Client: The target is DUF3301 domain-containing protein from Pseudomonas matsuisoli, and the sequence may be one domain of it.
Target sequence: MEHLIFAAIFVVLMGLQYWKWQRDTASGWPKAFSSTLEEHGLTCAEVLAERIDRSPDCMQRVFRANSGKYYLFVWTRMGNFWTYPDVVFREIPESRALAAKI
The starting binder is a nanobody, and residues in both chains are numbered by simple position along the sequence.
Starting binder sequence: QVQLQESGGGTVQPGGSLKLSCSAAPEPYLIIIFMGWFRQAPGQEREFVAGINLDTGRTYYADSVKGRFTISRDNAMNAVYLQMNSVKAEDTAVYYCAARVLDLDNLLRPLQPYWGQGTQVTVSS

Predicted structure:
Amino acid sequence: MEHLIFAAIFVVLMGLQYWKWQRDTASGWPKAFSSTLEEHGLTCAEVLAERIDRSPDCMQRVFRANSGKYYLFVWTRMGNFWTYPDVVFREIPESRALAAKI
Amino acid sequence: QVQLQESGGGTVQPGGSLKLSCSAAPEPYLIIIFMGWFRQAPGQEREFVAGINLDTGRTYYADSVKGRFTISRDNAMNAVYLQMNSVKAEDTAVYYCAARVLDLDNLLRPLQPYWGQGTQVTVSS
């Protein structure tokens, strides 16, 4: 009984966190970025390079996190595959991240 | 470059089921981020059917197929599947696999689109 109750609470909390992330992603790339990092327990230590395209809406950022690892963040509203903005968030090798820093 | 290969098309009765497959063979520096399915019936514009963000696992469906079609992926391969259930005559079309690809050698380049050659699905009694 008690284990089933804790499992149900965990599922609800995971659902609420996912819904918050979806809402933040829809509000624009600044909230999408901060919410994505929060979801992974990260903070941004240094932005190495970024590109923001206003038509179509697409934002790309290469950055170093507080963990010392390097990431690519992409926020895009390109409607060819979807109706809502979506996020790509991937760890990348340092050599590729530094190559983006011109 | 990325080559997309569709398979699994054919003829199916109304109310029946069919499963489409799409496999990709990208160069090592190219990472597929989004994959999905579009379709085009004769005299119609190509329309979105279903898609998946391979990075997050988030799925998307056109309203006309929600509850009937399911997109899925093979975690070990660059492959996606479209399970078509409760098919209708209006589902008759050429189905195209599509992908959006990240270039690891140019991280700020916008994700590049790629298309397969298409596979025919015909719903007839």
All structures and all binding outcomes discussed here come from computation, not from measurement.

Client: I need a binder at least as good as the template, which for now is the starting nanobody. Does F34G + D55E, one mutation in CDR1 and one in CDR2, clear that bar?

Consultant: No, it is predicted to fall short, so the template stays as it is. In the template, the binder's Phe34 lies against the target's Thr76, Phe81, Trp82, Asp86 and Val88. Gly34 has no side chain to do that, and its steady contacts vanish, which probably hurts. Glu55 keeps Asp55's salt bridge with the target's Arg90 and its contact with Val88, but loses the hydrogen bond to the backbone of Phe89. The round can't separate the two mutations.

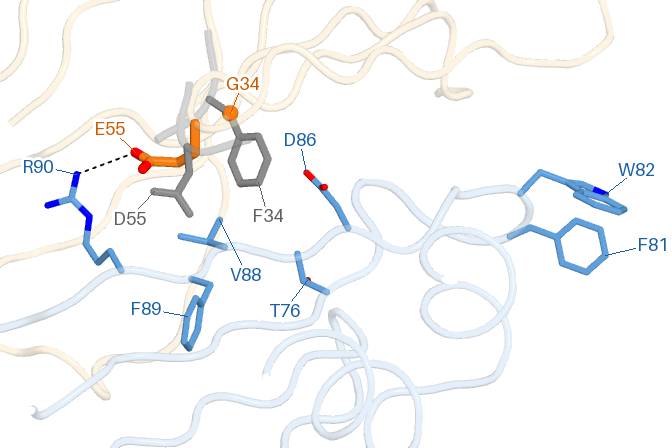
F34G + D55E, with the old side chains in gray, the new ones in orange and the target's residues in blue, among them Phe81, Trp82, Val88 and Arg90. Each close-up shows one of several predicted models, with close polar atoms joined by dashes; the text goes by what most predictions agree on, which may be fewer bonds.

Client: Does I32P + L104E give this binder better affinity for the target than the template has?

Consultant: Yes, better affinity is predicted, and both mutations go into the template. Position 104 is in CDR3, where Leu104 rests on the target's Arg96 and its backbone hydrogen-bonds to that residue. Glu104 keeps the backbone bond and adds a salt bridge with the target's Arg90. A negative charge suits a spot between two arginines, so this is a plausible source of the gain. Position 32, in CDR1, has no steady contact with the target before or after, so the contacts show no role for Pro32.

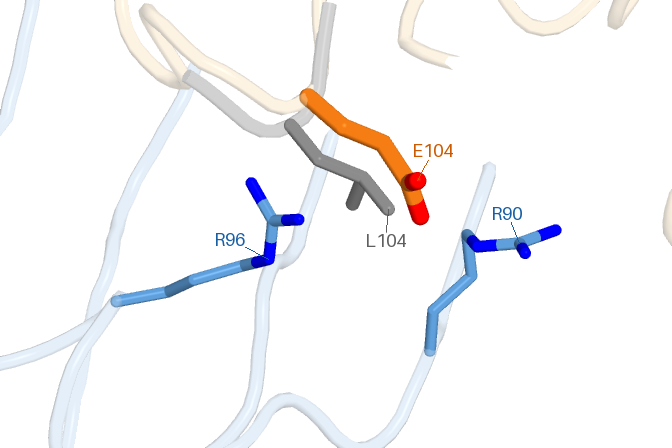
L104E in CDR3, drawn with the target's Arg90 and Arg96.

Client: Would the binder bind better or worse after I33T + P110L?

Consultant: Far worse, according to the predictions, so the template is unchanged. Ile33, in CDR1, sits against the target's Val88, and Pro110, late in CDR3, sits against Arg51. With both replaced, the model can't place either new residue reliably, so there are no new contacts to read. Thr33 is smaller and more polar than isoleucine, which may suit the greasy Val88 less well, but the share owed to Leu110 is unknown.

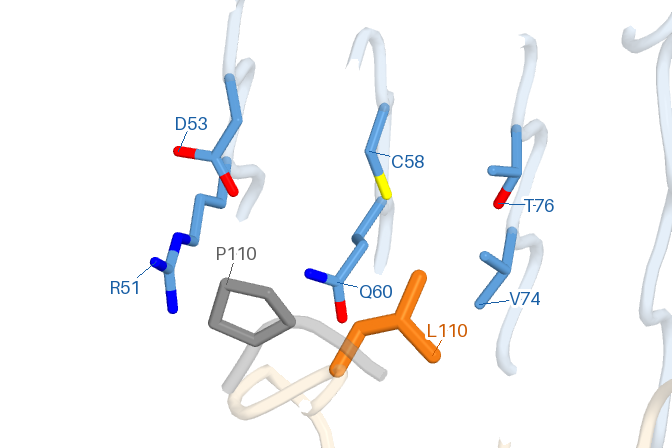
P110L in CDR3, drawn with target residues including Arg51, Asp53, Cys58 and Gln60.

Client: Could you give me your verdict on I52S + R100M + L108I + L111F: a help, a hindrance, or neither for binding the target?

Consultant: A hindrance, by prediction, and none of the four is kept. In CDR2, residue 52 only grazes the target's Trp82, as isoleucine or as serine. The other three are in CDR3. Arg100 trades Phe81 for Met78 when it becomes methionine. Ile108 still meets the target's Arg51 and Gln60 and adds Val62, but gives up Ala49 and Glu50. Phe111 gains firmer contact with Cys58 and Val74. Elsewhere, the binder's Phe34 loses Phe81, and Asp55 loses Val88 and the backbone of Phe89. Those losses may outweigh the gains, though no single mutation can be blamed.

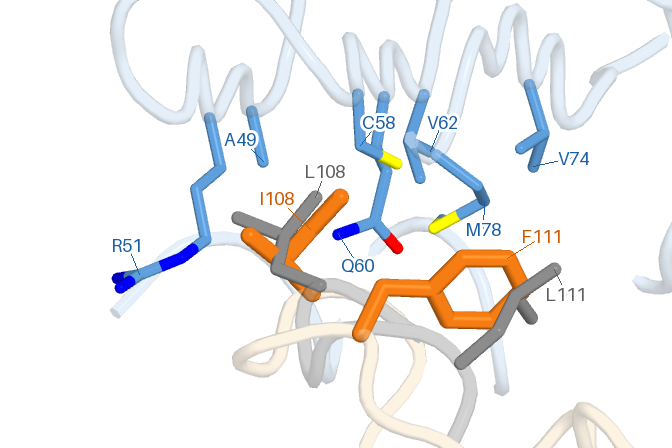
L108I + L111F in CDR3, drawn with target residues including Ala49, Arg51, Cys58, Gln60 and Val74.

Client: If the binder carried F34L + P110Q, would it hold onto the target more firmly?

Consultant: No, about as firmly as before, the predictions say, so the template stays. Leu34 leaves the broad patch that Phe34 covers and rests on the target's Met78 instead, while the binder as a whole settles a little differently. Gln110 still lies against the target's Arg51, as Pro110 did. Arg100 gains a hydrogen bond to the backbone of Arg77, and Leu111 now meets Cys58 and Gln60, while Asp55 loses Val88 and the backbone of Phe89. Gains and losses seem to balance. Leucine is still greasy, which may be why it is tolerated at 34.

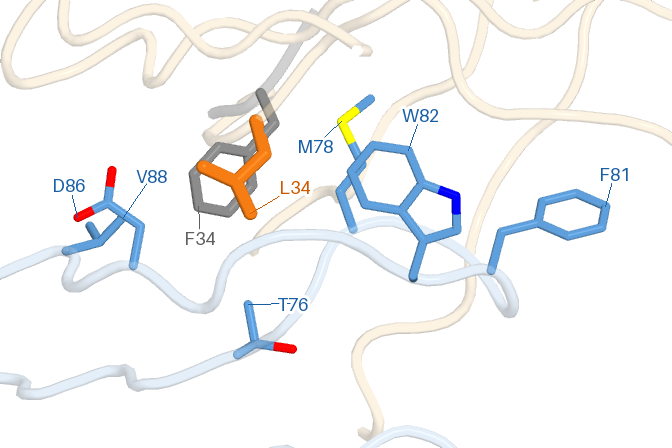
F34L in CDR1, drawn with target residues including Thr76, Met78, Phe81, Trp82 and Val88.

Client: Now A99I + L108D, both in CDR3. Does that variant match the template?

Consultant: No, it falls far short in the predictions, and the template stands. Leu108 nestles among the target's Ala49, Glu50, Arg51 and Gln60, while Ala99 merely grazes Phe81. Neither replacement gets a dependable position in the model. Asp108 swaps a greasy side chain for a negative charge close to the target's own Glu50, a likely handicap, but the bulkier Ile99 could also contribute.

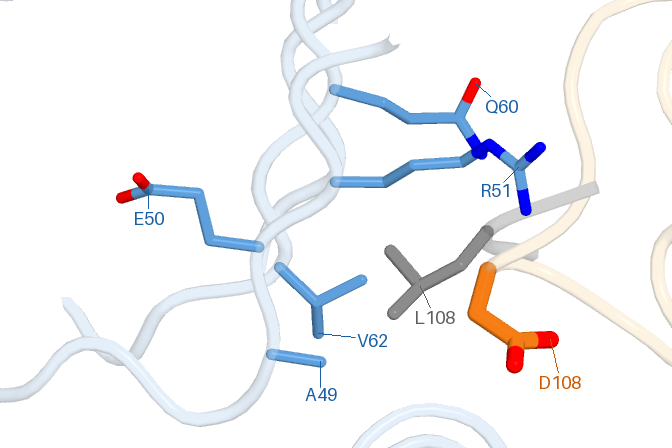
L108D in CDR3, drawn with the target's Ala49, Glu50, Arg51, Gln60 and Val62.

Client: Does R58I + Y60I, a pair in CDR2, give better affinity than the template has?

Consultant: No, poorer affinity is predicted, and neither mutation is carried forward. Tyr60 touches the target's Trp82 and hydrogen-bonds to Asp86. Ile60 still reaches Trp82, and Thr83 too, but isoleucine has no polar group with which to keep the bond to Asp86. Ile58 moves from the target's Gln22 to Trp21. The binder's Asn53 also loses its hydrogen bond to Asp86, and Ile33 and Asp55 both let go of Val88. Weaker hold on Asp86 is a reasonable explanation.

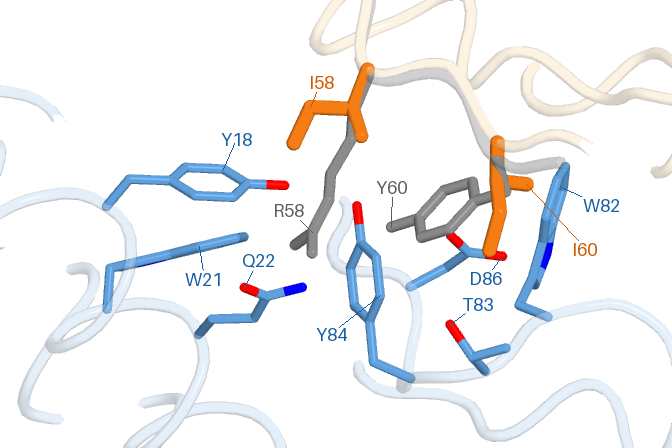
R58I + Y60I in CDR2, drawn with target residues including Trp21, Gln22, Trp82 and Asp86.

Client: Would the binder bind better or worse after I33S + L111Y?

Consultant: Worse, apparently, going by the predictions, so the template is kept. Ser33 is left only grazing the target's Val88, where Ile33 had sat firmly; a small polar side chain offers little to a greasy partner. Tyr111, in CDR3, makes more contact than Leu111 did, meeting Cys58, Val74 and Thr76. Meanwhile the binder shifts on the target: Phe34 loses Phe81 and Val88, and Phe48, in the framework, swaps Phe81 for Tyr84. The extra contact at 111 evidently doesn't make up the difference.

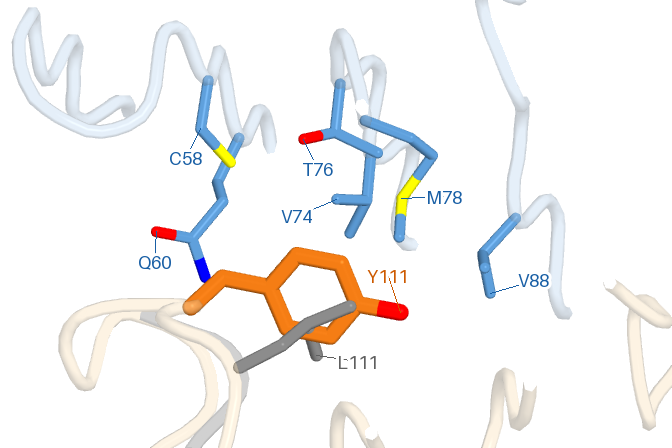
L111Y in CDR3, drawn with target residues including Cys58, Gln60, Val74 and Thr76.

Client: What is your verdict on D55N + R58K: a help, a hindrance, or neither?

Consultant: A hindrance, by prediction, and the template is unchanged. Asn55 keeps contact with the target's Val88 and the hydrogen bond to the backbone of Phe89. What it lacks is aspartate's negative charge, so the salt bridge with Arg90 is gone, probably at some cost. Lys58 has no steady contact with the target, whereas Arg58 had rested on Gln22. Lysine keeps the positive charge, so charge alone may not be enough at 58, but the two effects are tangled together.

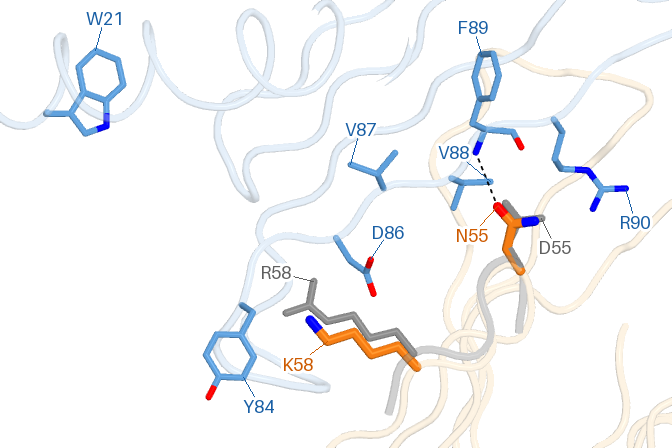
D55N + R58K in CDR2, drawn with target residues including Trp21, Asp86, Val88 and Arg90.

Client: Had R58M + R109V been chosen, would the binder have held onto the target more firmly?

Consultant: No, far less firmly, the predictions suggest, so both arginines stay. Met58 just skims the target's Tyr18, Trp21 and Gln22. Val109, in CDR3, keeps the hydrogen bond to Gln60, since that bond comes from the binder's backbone rather than its side chain. Nearby, Leu107 loses its own backbone bond to Gln60 and its contact with Leu72, and gains Ala100. Phe34 also drops Phe81. These losses fit a weaker binder, but don't fully account for so large a fall.

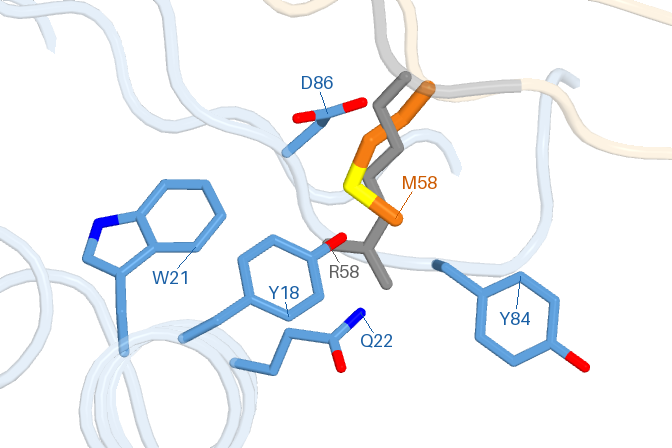
R58M in CDR2, drawn with target residues including Tyr18, Trp21, Gln22 and Asp86.

Client: Does G51H + N53M, again in CDR2, clear the bar set by the template?

Consultant: No, it is predicted to fall short, and the template remains. Asn53 hydrogen-bonds to the target's Asp86 and to the backbone of Val87. Met53 still touches Asp86 but can't replace those bonds, a likely loss. His51 makes no steady contact, where Gly51 had only brushed Trp82. Arg58 does form a salt bridge with Asp86 and meets Trp21, yet Phe34 loses Phe81, and Asp55 loses Val88 and the backbone of Phe89.

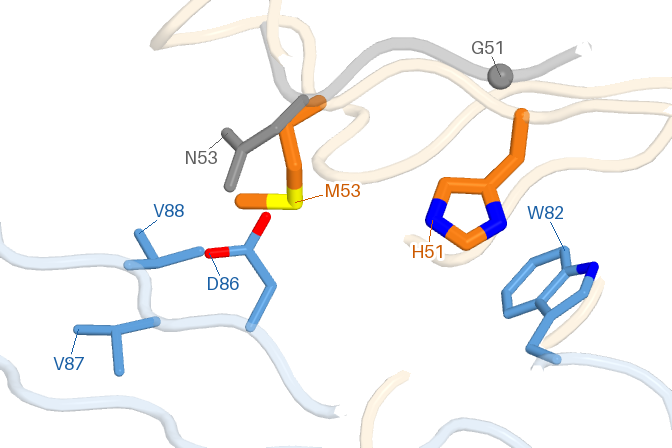
G51H + N53M in CDR2, drawn with the target's Trp82, Asp86, Val87 and Val88.

Client: Does M35F + P110Y give the binder better affinity than the template?

Consultant: No, poorer affinity is predicted, and neither is adopted. Tyr110 loses Pro110's contact with the target's Arg51 and just brushes Gln60. In CDR1, Phe35 has no steady contact, though Met35 was only grazing Phe81 and Trp82. Phe34 and Ala98 both come away from Phe81 as well. Larger aromatic side chains may be displacing their neighbors, but the contacts don't prove it.

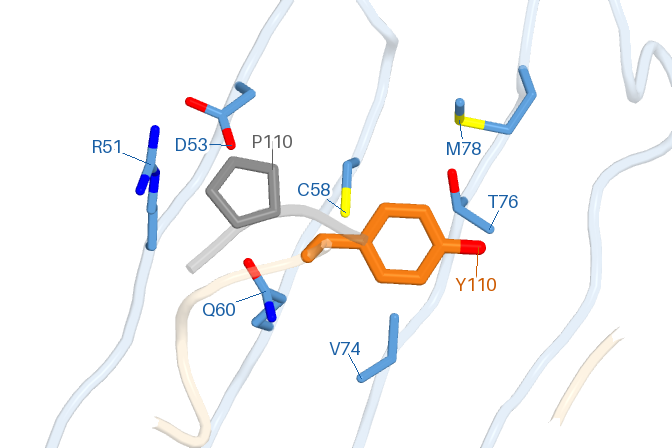
P110Y in CDR3, drawn with target residues including Arg51, Asp53, Cys58 and Gln60.

Client: Would the binder be better or worse after R58E + L111T?

Consultant: Far worse, in the predictions, so the template holds. The model gives no trustworthy position for either new side chain. Arg58 had rested on the target's Gln22, and Leu111 had lightly touched Gln60 and Val74. Glu58 reverses the charge in a region that includes the target's acidic Asp86, which would be expected to hurt. Thr111 is also smaller and more polar than leucine, and its share can't be separated.

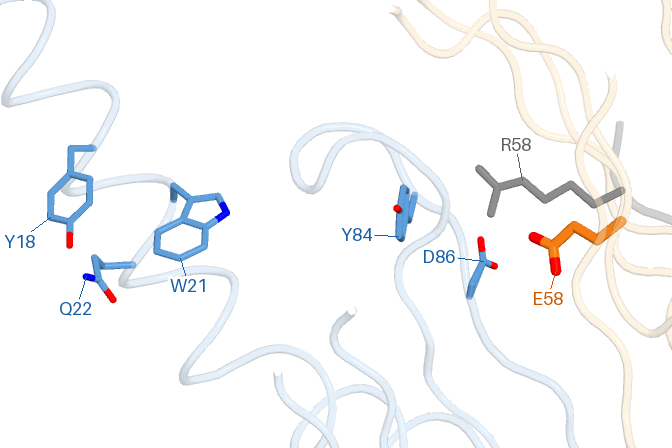
R58E in CDR2, drawn with target residues including Tyr18, Trp21, Gln22 and Asp86.

Client: Could you give me your verdict on I31S + F34L + D55E + R109A: a help, a hindrance, or neither?

Consultant: A help, by prediction, and all four mutations enter the template. Leu34 gives up Phe34's wide patch for the target's Met78. Glu55 keeps the salt bridge with Arg90 and the contact with Val88, though not the bond to the backbone of Phe89. Ala109 keeps the backbone hydrogen bond to Gln60, and Ser31 loses only a faint touch on Arg90. As the binder resettles, Arg58 forms a salt bridge with Asp86, Arg100 reaches Pro56 and Leu111 meets Cys58. Phe48 and Ala98 lose Phe81. The new pairing of opposite charges may help, but the credit belongs to the set.

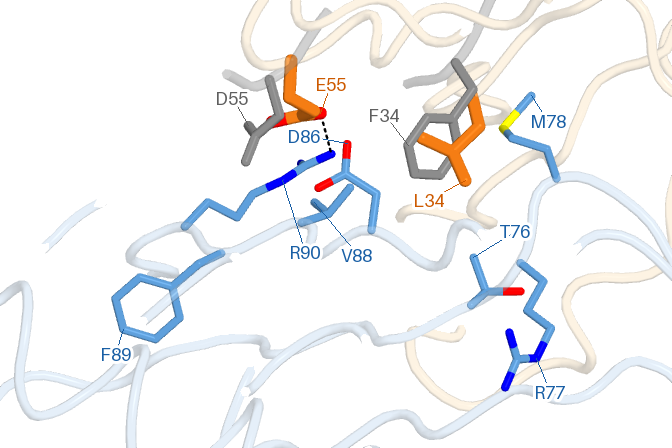
F34L + D55E, drawn with target residues including Thr76, Met78, Val88 and Arg90.

Client: With that template, would I33T + L34F + Y60S + L102A hold the target more firmly?

Consultant: No, far less firmly, the predictions indicate, so all four are dropped. None of the new side chains can be placed with confidence. In the template, Ile33 meets the target's Val88, Leu34 meets Met78, Tyr60 touches Tyr84 and Asp86 and hydrogen-bonds to Asp86, and Leu102, in CDR3, rests on Leu72. Three of the replacements are smaller than what they replace, so lost contact is a fair guess. Phe34, back from the earlier template, can't be judged separately.

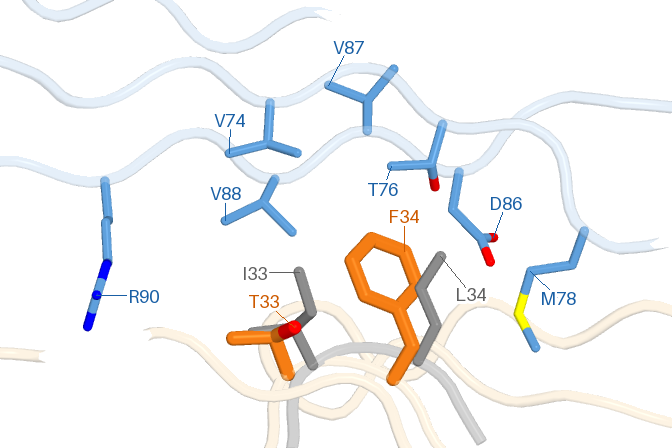
I33T + L34F in CDR1, drawn with target residues including Val74, Met78, Val88 and Arg90.

Client: Does L54M + T56S, in CDR2, at least match the template?

Consultant: Yes, and it is predicted to surpass it, so both mutations join the template. The contacts offer little explanation. Residue 54 has no steady contact with the target as leucine or as methionine. Thr56 has none either, and Ser56 only brushes Asp86. Both are mild changes in size, and whatever favors them isn't visible at the interface.

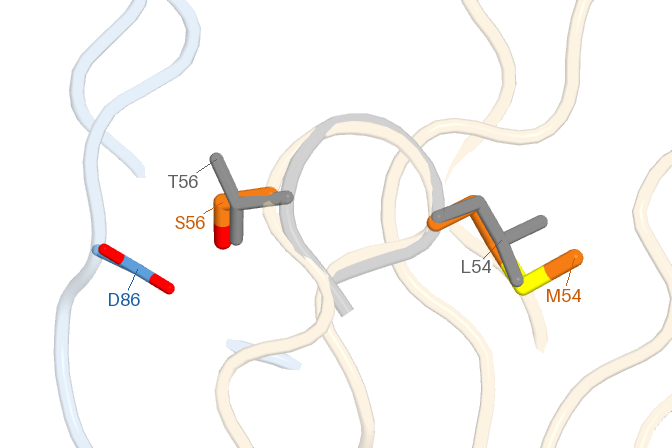
L54M + T56S in CDR2, drawn with the target's Asp86.

Client: Does I33M + M35L + N53V + E55Y give better affinity than this newest template?

Consultant: No, far poorer affinity is predicted, and nothing is carried forward. Tyr55 still lies against the target's Arg90 but has no negative charge for the salt bridge Glu55 made. Val53 touches Asp86 without Asn53's hydrogen bonds to Asp86 and the backbone of Val87. Arg58's salt bridge with Asp86 goes too. Met33 keeps Val88 and adds Val74, and Leu35 merely grazes Trp82. Losing so many polar links is the likeliest problem, though four mutations share the result.

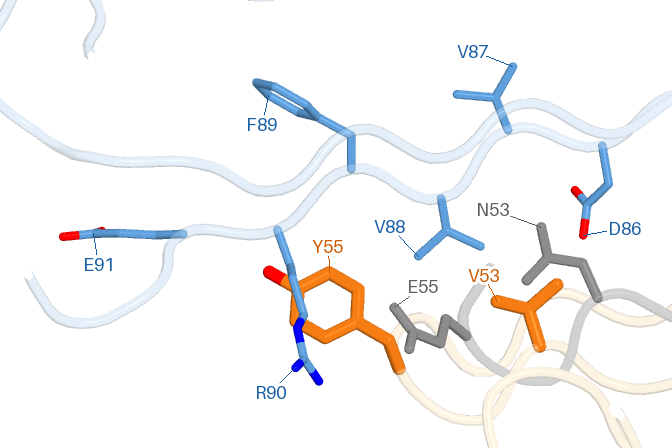
N53V + E55Y in CDR2, drawn with target residues including Asp86, Val87, Val88 and Arg90.

Client: Would the binder bind better or worse after Y60T + L102R + L107T + P110H?

Consultant: Far worse, by prediction, and the template stays. No new side chain gets a reliable position. Leu107, in CDR3, had touched the target's Val62, Leu72 and Arg96 while its backbone hydrogen-bonded to Gln60. Tyr60 had held Asp86, Leu102 had rested on Leu72, and Pro110 on Arg51. Arg102 would bring a charge to a greasy contact, a probable mismatch, but the round can't say how much each mutation matters.

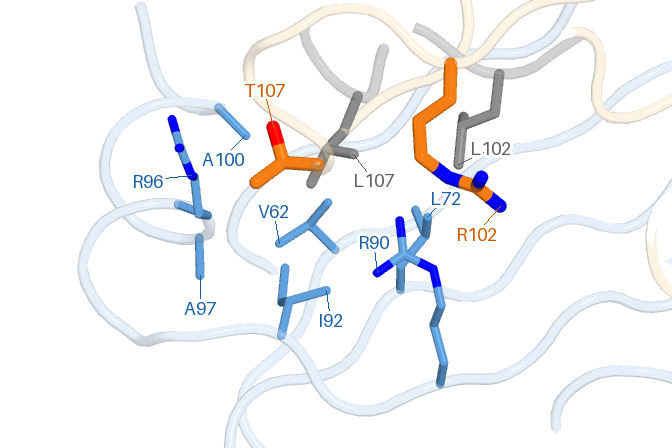
L102R + L107T in CDR3, drawn with target residues including Val62, Leu72, Arg90 and Arg96.

Client: And your verdict on L102Y + E104W, both in CDR3: a help, a hindrance, or neither?

Consultant: A hindrance, and a large one in the predictions, so the template is kept. Glu104 forms salt bridges with the target's Arg90 and Arg96. Trp104 touches Leu72, Arg90 and Ile92, and its backbone bonds to Arg96, but it has no negative charge to offer the two arginines. That is the likely cost. Tyr102 still rests on Leu72. Leu107 loses Leu72 and its backbone bond to Gln60, and Tyr61 loses its backbone bond to Tyr84, while Asp105 gains a salt bridge with Arg96.

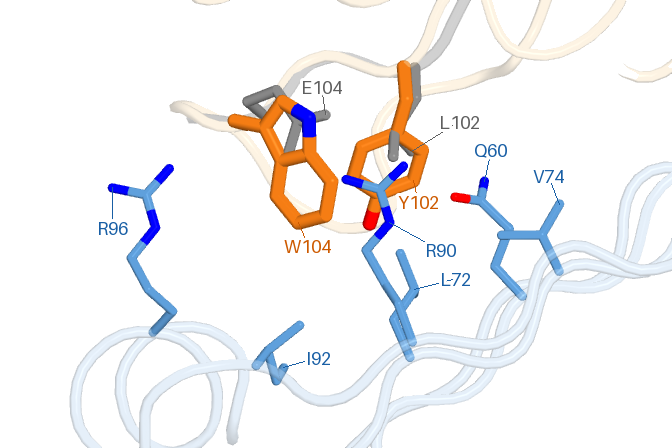
L102Y + E104W in CDR3, drawn with target residues including Leu72, Arg90, Ile92 and Arg96.

Client: Which binder is the overall best, and how does it compare with the start?

Consultant: It is the template as it now stands, carrying I31S + I32P + F34L + L54M + D55E + T56S + L104E + R109A. It is predicted to be far better than the starting nanobody, though whether it really binds is unknown.
Final binder sequence: QVQLQESGGGTVQPGGSLKLSCSAAPEPYLSPILMGWFRQAPGQEREFVAGINMESGRTYYADSVKGRFTISRDNAMNAVYLQMNSVKAEDTAVYYCAARVLDEDNLLAPLQPYWGQGTQVTVSS

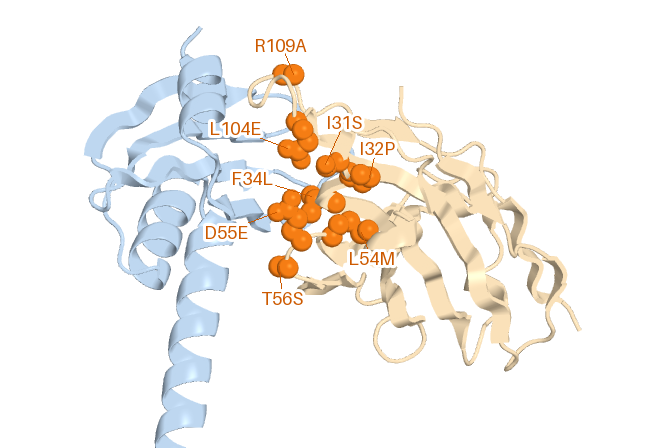
The whole final complex, with the target in pale blue, the binder in pale orange and the side chains that differ from the start as orange spheres.

Client: So what does this target want from a binder?

Consultant: The predictions favor matching its charges first. The target's Arg90 and Arg96 call for acids: glutamate at 104, and aspartate or glutamate at 55. Uncharged replacements at 55, and tryptophan at 104, appear only in losing sets. The target's Asp86 favors polar partners: Asn53, Tyr60 and Arg58. Every substitution tried at those three positions came in a set that ranked lower, including lysine at 58.

The greasy surface needs greasy side chains of the right size. Ile33 suits Val88, Leu102 suits Leu72, and Leu107 and Leu108 fill the stretch around Val62, Leu72, Ala49 and Gln60. Avoid small polar residues at 33, and charge at 102 or 108. At 34, leucine is accepted and glycine looks poor. At 111, keep leucine: phenylalanine and tyrosine gained contacts without a predicted benefit. At 110, proline is the safe choice; glutamine came out about even, while leucine, tyrosine and histidine all sat in losing sets.

At 109 the backbone does the bonding, so the side chain seems freer, and alanine belongs to a winning set. Since every round changed several residues at once, treat each of these as a well-supported lean rather than a proven rule.